User: An isoleucine on a strand of bacterial bile acid 7-alpha-dehydratase, with a helix running nearby, marks the site for this nanobody. Here are the sequences, each numbered sequentially rather than by an antibody scheme.

Target: MSIEELYDRTYIKELFDRVSVLGDKKDFHAQVQLFTENAVSESYAGGKQILKLEGRTEMEKGFKIFLSKIETVYHFNGQQIVDLDGDAAHGTCYCLITLIGNDGGQKTRTTIGAIYKDDYVRENSQWLIAKRRGIFDWQEKHNV

Starting nanobody: EVQLVESGGGLVQAGGSLRLSCVASGILTDSLFMAWYRQPPGNERDWVATIFEDIPSYADSVKGRFTVSRDNAKNTLYLQMNSLEPEDTATYYCWDVLRDIWGQGTLVTVSS

Modelled complex:
């Protein structure tokens, strides 16, 4: 593995984590800048597609609508495998998501087991996400 | 308990239009995340459209022909289907995504 490949893999790992940190901070405008201008975000739950957001404007609005109502968001990113091919890459990463929110006046904690399948591209010496497929495999909700 | 009831299905010729309705009964709550699915004869359910608050999204096969919308005052989700094709023949279901509640379905048949 070359030094250049190691740099790219490290960059992509940090890119993936920065998307999560910005979402947790609810800085959705900064978050969508880590995606290409015409990026696509697809979401699946229970094996079913539930949402498709196209472009930064739609993604920023959609992320804001969902996450702004959540009191606390933590993405704990785990195993990541990245296939690099020059200026393109594809990654699979596990994420355990914790959401603290309110459901009808009751404070709740939701835990979501997720897998992100992301397509990455290098643009102007930066790695960006061109396509994200979020697969939300299971969840648990508890009163707190 | 909340129940979802679809209506507006029927027989229509290709090129025609139908509007499906899905009425939520029971306790009125804002549902941020509603979807339409369809099950063609002999096939699995396919995603058609989602409305996430005021953001619609569509499967590629229906984009430009179908419009999802809702009227919160009536607790009703709509699917306006234009330029119908025989391949649109299916039972159409509405789905409250967060509550994981499905309607009973309404049959749409598009003839050649």
């Amino acid at each position: 593995m070359s030094i250049e490949e190691l740099y790219d893999r490290t960059y992509i790992k940090e890119l993936f984590d920065r998307v999560s940190v910005l979402g947790d901070k609810k800085d959705f405008h900064a978050q969508v800048q880590l995606f290409t201008e015409n990026a696509v975000s697809e979401s699946y739950a229970g094996g079913k597609q539930i949402l498709k957001l196209e472009g930064r404007t739609e993604m920023e609005k959609g992320f804001k609508i969902f996450l702004s109502k959540i009191e606390t968001v933590y993405h704990f990113n785990g195993q990541q495998i990245v296939d690099l091919d020059g200026d393109a890459a594809h990654g699979t990463c596990y994420c355990l998501i914790t959401l603290i929110g309110n459901d009808g006046g009751q404070k709740t904690r939701t835990t979501i087991g997720a897998i992100y399948k992301d397509d990455y591209v290098r643009e102007n010496s930066q790695w960006l996400i061109a396509k994200r497929r979020g697969i939300f495999d299971w969840q648990e909700k508890h009163n707190v | 308990e909340v129940q979802l009831v679809e209506s507006g299905g029927g027989l229509v010729q290709a090129g025609g239009s139908l509007r499906l309705s899905c009425v939520a009964s029971g306790i009125l709550t804002d549902s941020l995340f509603m979807a339409w699915y369809r099950q063609p004869p002999g096939n699995e359910r396919d995603w058609v459209a989602t409305i996430f608050e005021d953001i619609p999204s569509y499967a590629d096969s229906v984009k430009g022909r179908f419009t999802v919308s809702r009227d919160n005052a009536k607790n009703t989700l709509y699917l306006q289907m234009n330029s119908l094709e025989p391949e649109d023949t299916a039972t159409y279901y509405c789905w409250d995504v967060l509550r994981d509640i499905w309607g009973q379905g309404t049959l749409v048949t598009v003839s050649s």

How do they fit together?

Advisor: Every structure and binding effect here comes from a computer model and its scoring of the interface, with nothing measured. That isoleucine is target I50, in the strand from K48 to E54. The neighbouring target helix presents E58, K61, G62, I65 and F66. The binder lays framework residues along the strand and reaches the helix with CDR2. The starting design is the running best until a mutant surpasses it.

User: What happens with F33Y/F52L, in CDR1 and CDR2?

Advisor: Predicted affinity decreases. Binder F33 rests on target I50 and L51, whereas tyrosine meets F66 instead. Binder F52 covers target L51, G62, I65 and F66, but leucine keeps only G62 and I65. Elsewhere, binder D54 loses its salt bridge to target K61, and W95 and V97 lose contact with target K48 and I50, respectively. A looser hold on the strand may be the cost, though neither substitution is isolated.

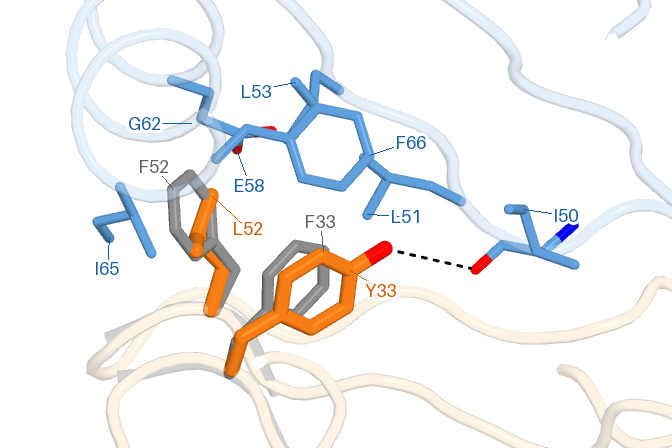
F33Y/F52L near target I50, L51, I65 and F66, with the old binder overlaid on the new pose, old side chains gray, new ones orange and target residues blue. The close-ups each come from a single predicted structure, whose polar contacts are dashed; only those that persist from model to model count as bonds in the text.

User: And L32V/F52W?

Advisor: This mutant underperforms badly in silico. Binder L32 in CDR1 has no stable contact to begin with, while F52 sits between the target's strand and helix. Tryptophan might be too bulky there, but the model cannot place the mutant reliably, and the valine could also contribute.

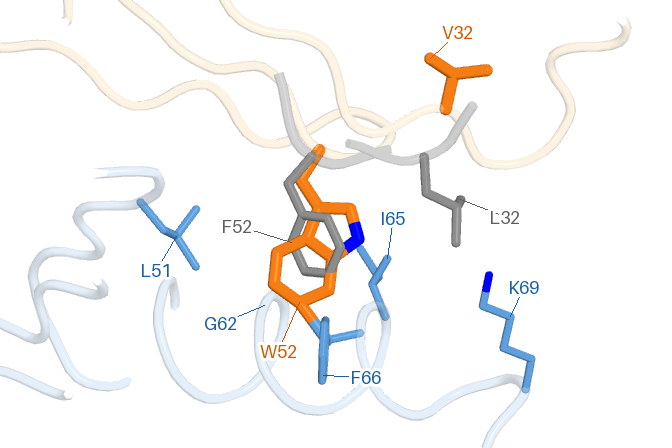
L32V/F52W with target L51, G62, I65 and F66.

User: What about F33Y/E53Q?

Advisor: It is far inferior by the score. The mutant adds a hydroxyl to the ring that lies on target I50 and L51, and removes the charge from the CDR2 residue touching target I65. No dependable pose emerges to show which matters.

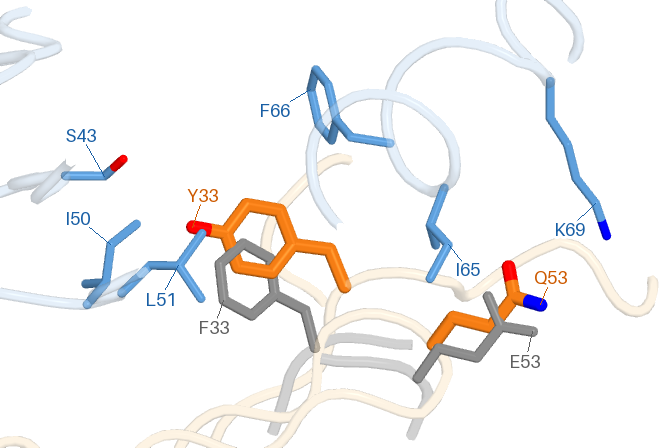
F33Y/E53Q beside target I50, L51 and I65.

User: How does F33W/D54W do?

Advisor: Predicted affinity drops sharply. Binder position 33 gains a larger ring, and tryptophan at 54 in CDR2 cannot form aspartate's salt bridge to target K61. Crowding and lost charge pairing are both possible, but the mutant's placement is too uncertain to tell.

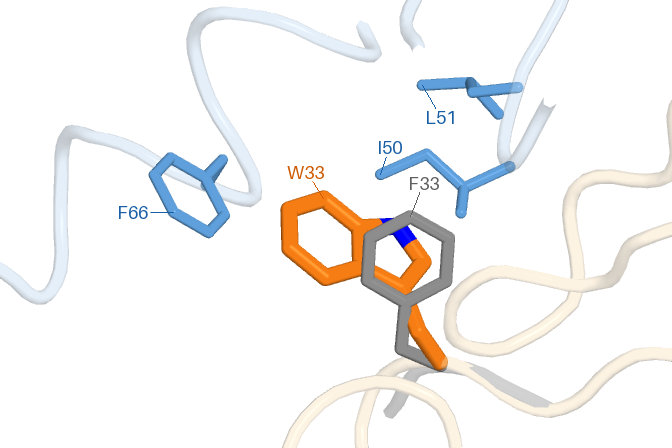
F33W laid onto the earlier pose, with target I50, L51 and F66.

User: Both substitutions in T50I/E53L fall in CDR2. What do they do?

Advisor: Together they underperform by a wide margin in silico. Binder T50 packs against target I50 and hydrogen-bonds to its backbone. Isoleucine has no hydroxyl to offer a strand's polar backbone, which may matter. However, leucine also replaces the glutamate beside target I65, and the binding mode is unresolved.

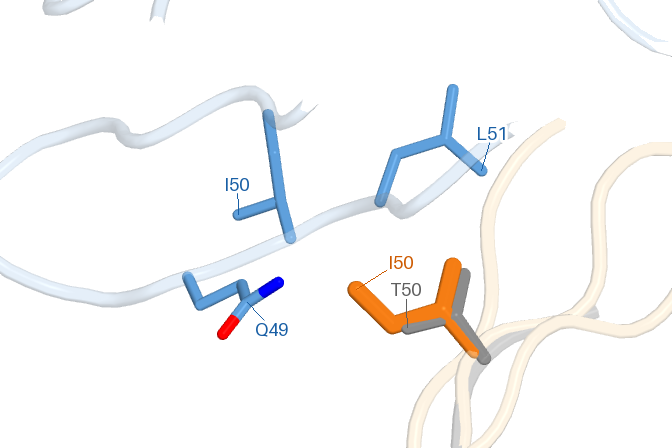
T50I laid onto the earlier pose, near target Q49, I50 and L51.

User: What does E53W do alone?

Advisor: It causes a large decrease in predicted affinity. Binder E53 leans on target I65, and with tryptophan the model finds no convincing arrangement. A hydrophobic neighbour evidently does not guarantee that a large aromatic will fit.

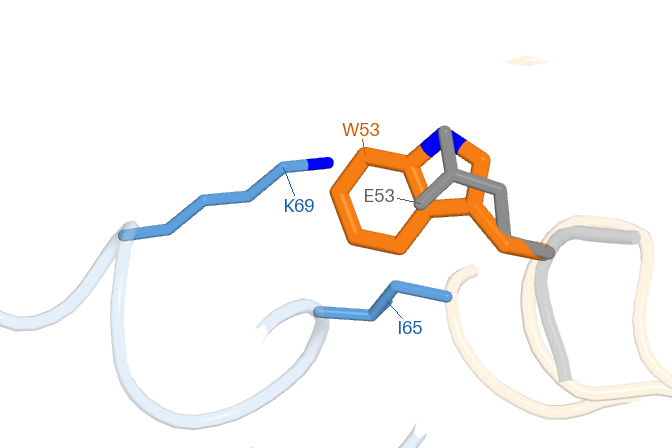
E53W laid onto the earlier pose, beside target I65 and K69.

User: And S57M, further along CDR2?

Advisor: By the score, it is greatly inferior. Binder S57 lies against target K52 and hydrogen-bonds to its backbone. Methionine is longer and lacks a hydroxyl, and the mutant has no trustworthy pose. I infer that this close approach to the strand suits a small polar residue.

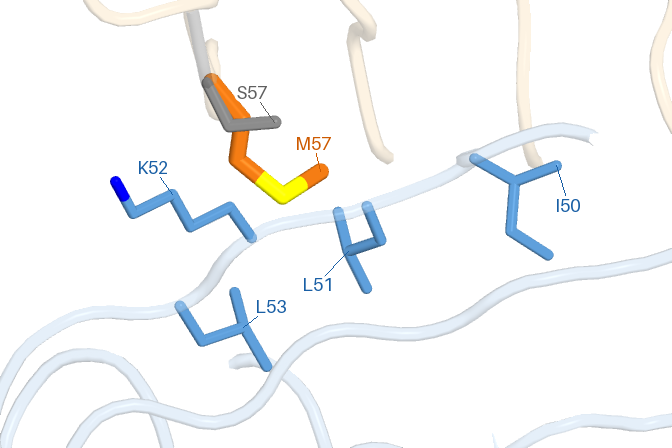
S57M laid onto the earlier pose, along target I50 to L53.

User: How about L32T/S57E?

Advisor: Predicted affinity falls steeply. Glutamate could in principle pair with target K52, but no well-defined complex appears. That fits a need for serine's size and backbone hydrogen bond, although the threonine in CDR1 prevents a clean attribution.

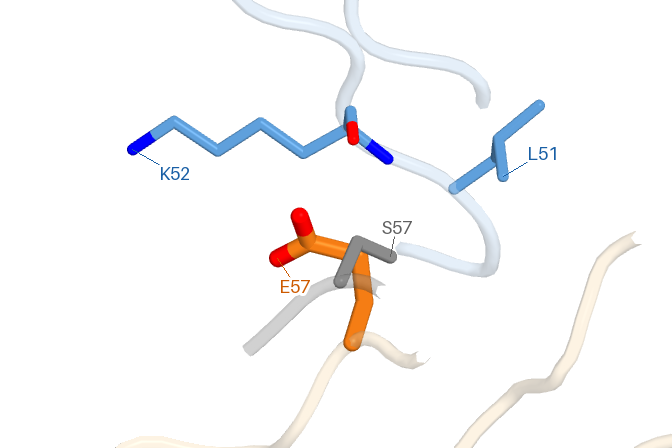
S57E near target L51 and K52.

User: What comes of F33V/I55M?

Advisor: Predicted affinity is about unchanged, so the running best stays. Valine at binder 33 gives up the ring's contacts with target I50 and L51. In CDR2, methionine keeps isoleucine's contacts with target K61 and I65 and also reaches E58, while the bridge from binder D54 to target K61 disappears. The gains and losses may cancel.

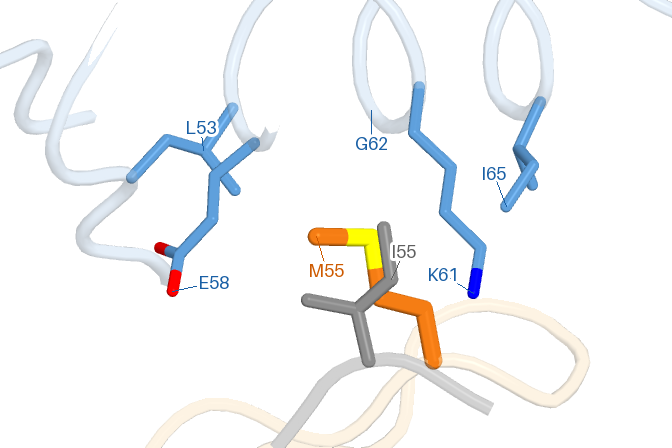
I55M with target E58, K61 and I65.

User: And Y58E, at the end of CDR2?

Advisor: The mutant underperforms in silico. Binder Y58 only grazes target K52, yet the pose becomes uncertain with glutamate. Direct contacts do not explain this; the tyrosine might support the binder's own structure.

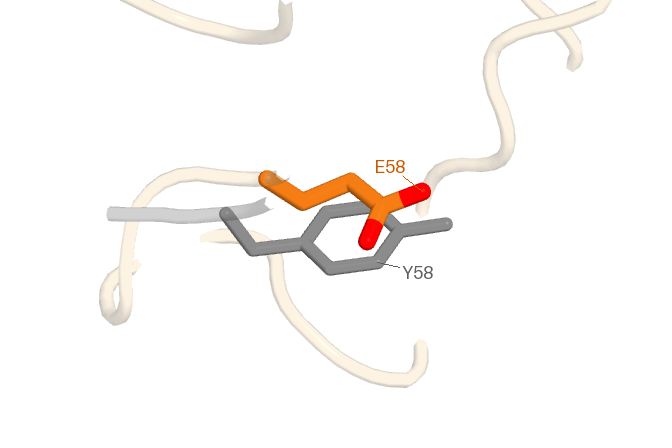
Y58E, with no target residue close enough to draw.

User: What about L28F/E53G?

Advisor: It is level with the running best by the score and is not kept. Binder position 28 in CDR1 makes no lasting contact with either side chain. Glycine at 53 only brushes target I65, and binder T50 and W95 lose packing on target I50 and K48, respectively. Glutamate's side chain therefore seems dispensable, even though tryptophan is poorly tolerated in its place.

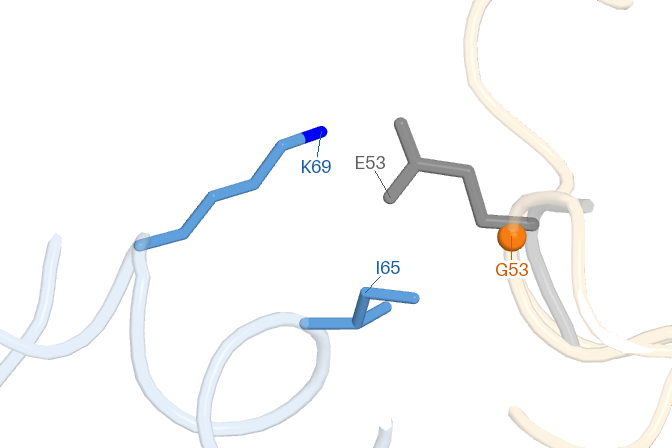
E53G beside target I65 and K69.

User: How does F52L/V97F fare, spanning CDR2 and CDR3?

Advisor: It outperforms in silico and becomes the running best. Here leucine preserves the contacts of binder F52 with target L51, G62, I65 and F66. Phenylalanine at 97 keeps valine's contact with target I50 and extends to F66, which binder F33 now touches too. Binder T50 shifts its packing from target I50 to L51, and W95 loses target K48. Better coverage of the hydrophobic patch plausibly explains the gain. Since F52L also appears in a mutant that underperforms, its effect may depend on its partner.

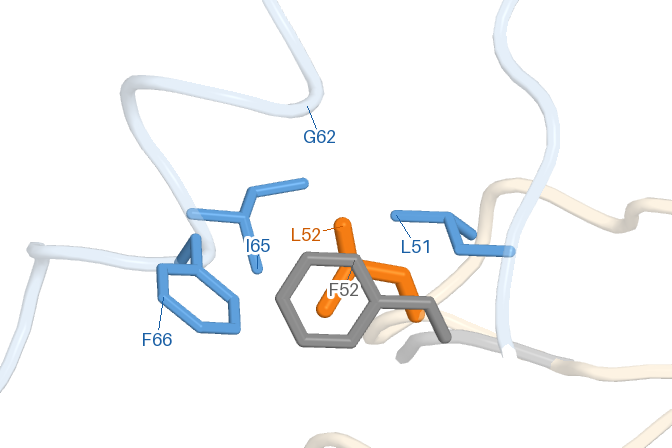
F52L with target L51, G62, I65 and F66.

User: What does I55L do on that background?

Advisor: Predicted affinity increases greatly, and this mutant is the new running best. Isoleucine at binder 55 packs against target K61 and I65, while leucine retains only K61, so the contacts do not account for the gain. Moving the side-chain branch away from the backbone may suit the CDR2 loop while still covering lysine's hydrocarbon stem.

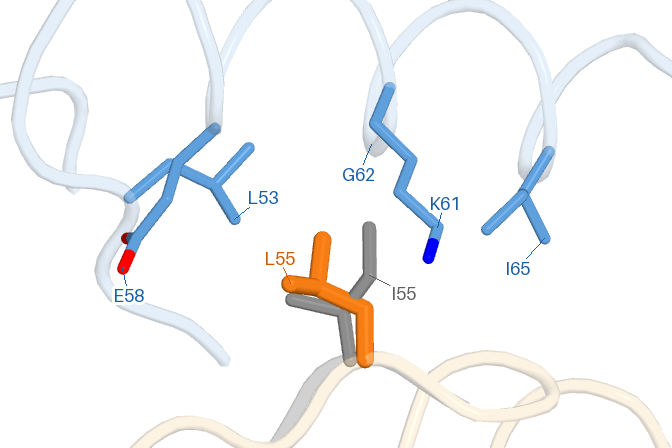
I55L near target E58, K61 and I65.

User: And T50R/L52I?

Advisor: It is markedly inferior by the score. The pose shifts: arginine trades threonine's hydrogen bond to the backbone of target I50 for one to K52, and forms a salt bridge with target E58. Binder residue 52 slides from target G62 and I65 to K61 and G62. Binder D46 and E53 gain bridges to target K48 and K61, respectively, and L55 meets target E58.

Meanwhile, binder F33 leaves target I50, Y37 loses its hydrogen bond to the target Q49 backbone, and L32 loses a contact with target K69. New charge pairs apparently cannot replace the original fit along the strand.

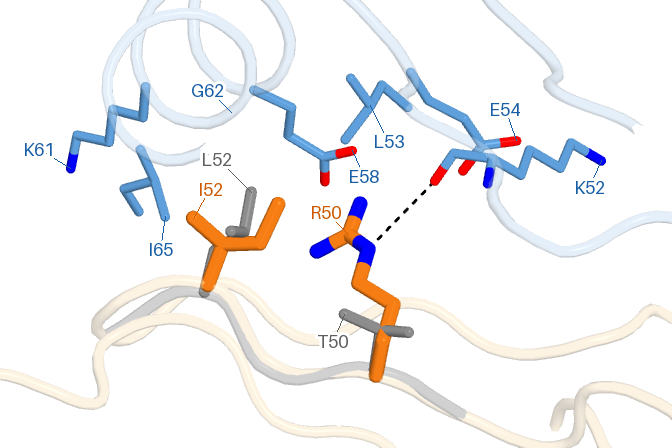
T50R/L52I near target K52, E58, K61 and I65, with the old binder overlaid on the new pose.

User: What happens with T50I/W95F?

Advisor: The mutant underperforms heavily in silico. It removes the threonine hydroxyl facing the backbone of target I50 and shrinks the CDR3 ring that packs on the same residue. With no reliable pose, the cause stays open, though T50I now features in poor results with different partners.

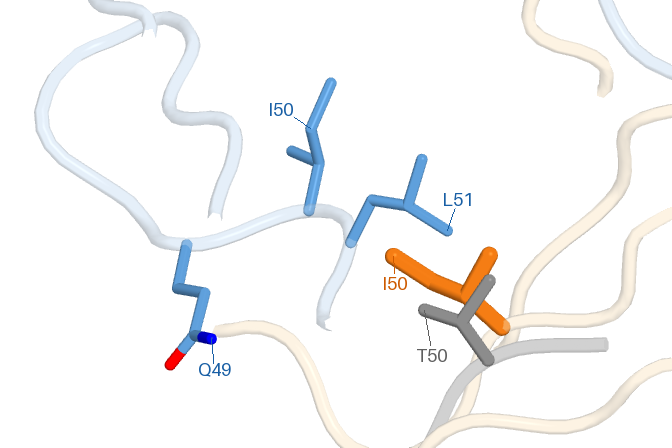
T50I beside target Q49, I50 and L51.

User: What does L28F/E53G do on the present running best?

Advisor: Predicted affinity again holds roughly steady, and the pair is not carried forward. Binder 28 still has no regular partner on the target, and glycine reduces the packing on target I65 to a glancing touch. That contact seems to contribute little in either background.

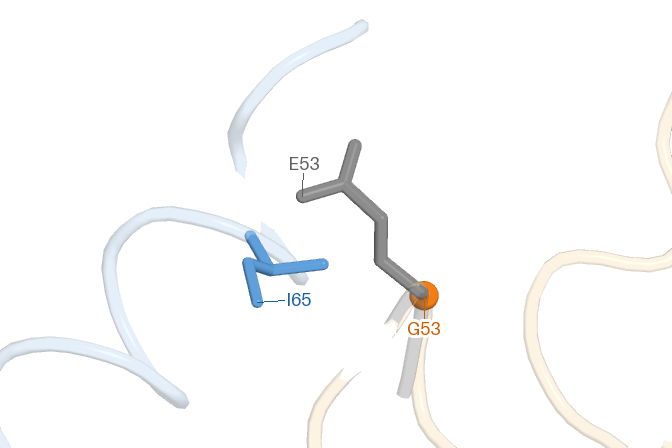
E53G next to target I65.

User: How about F33A/T50W?

Advisor: There is a large loss of predicted affinity. Alanine abandons the contacts of binder F33 with target I50, L51 and F66. Tryptophan at 50 does pack on target I50 and L51, but the backbone hydrogen bond is gone, and framework W47 loses those same target residues. The new ring may simply displace existing packing. The near-neutral F33V/I55M cautions against blaming the smaller residue at 33 alone.

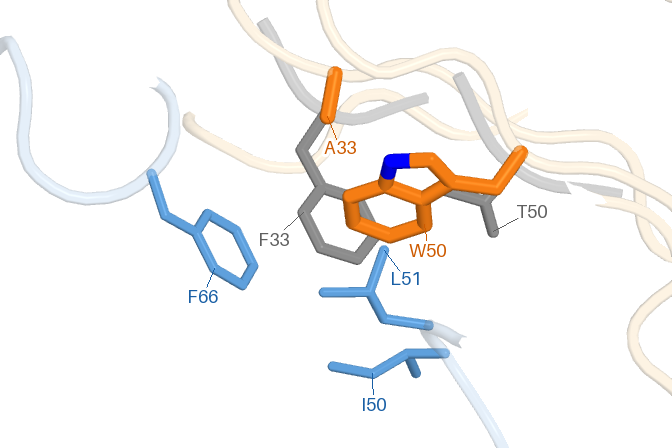
F33A/T50W with target I50, L51 and F66.

User: And W95Y/F97I, both in CDR3?

Advisor: This mutant is superior by the score and becomes the running best. Binder W95 packs on target I50, whereas tyrosine lies against target K48 and hydrogen-bonds to it. Isoleucine at 97 keeps target I50 but gives up F66, and binder L32 loses target K69. Tyrosine suits lysine, offering a ring for its stem and a hydroxyl for polar contact. That may explain the gain, but the substitutions are not separated.

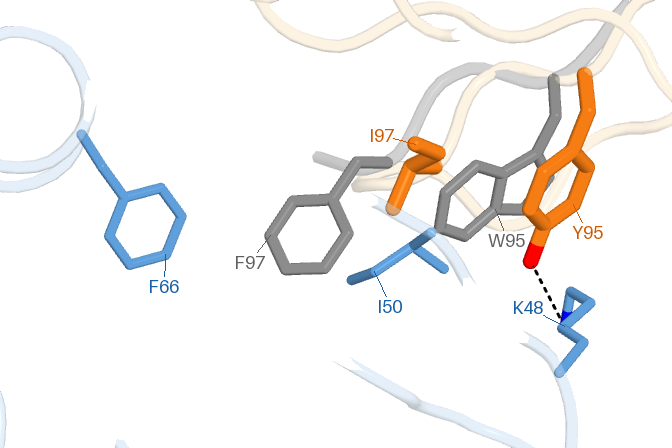
W95Y/F97I with target K48, I50 and F66.

User: Which design is best overall?

Advisor: That mutant, which carries F52L/I55L/W95Y/V97I relative to the start. It is far superior to the starting design by the score, with a confidently modelled interface.

Final nanobody: EVQLVESGGGLVQAGGSLRLSCVASGILTDSLFMAWYRQPPGNERDWVATILEDLPSYADSVKGRFTVSRDNAKNTLYLQMNSLEPEDTATYYCYDILRDIWGQGTLVTVSS

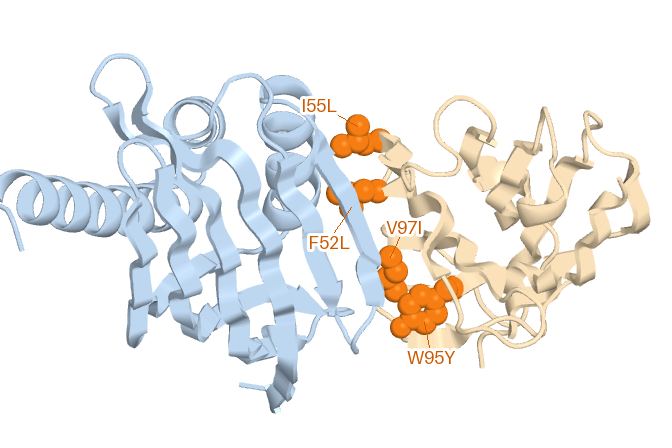
The whole final complex, with the target pale blue, the binder pale orange and side chains that differ from the start as orange spheres.

User: What does this target want from a binder?

Advisor: The predictions favor hydrophobic cover over target I50, L51, I65 and F66, supplied mainly by binder F33, W47, L52 and I97. They also favor hydrogen bonds along the strand, from binder Y37, T50 and S57 to the backbones of target Q49, I50 and K52, respectively. Small hydroxyl-bearing residues look best at 50 and 57, although position 50 is never changed alone.

Around that core, the favored design surrounds target K48 with binder Y37, Y95 and W102, and rests L55 on target K61. Leucine at 55 is the clearest single gain in predicted affinity. Salt bridges line the edge, joining binder D54, D60 and K63 to target K61, K52 and E54, respectively.

The predictions disfavor long side chains at binder 57, tryptophan at 53 and glutamate at 58. Mutants with tryptophan at 33, 50 or 52 also do poorly, though always alongside another substitution. Extra salt bridges or bulk appear to be a poor trade when they disturb the binder's fit against the strand.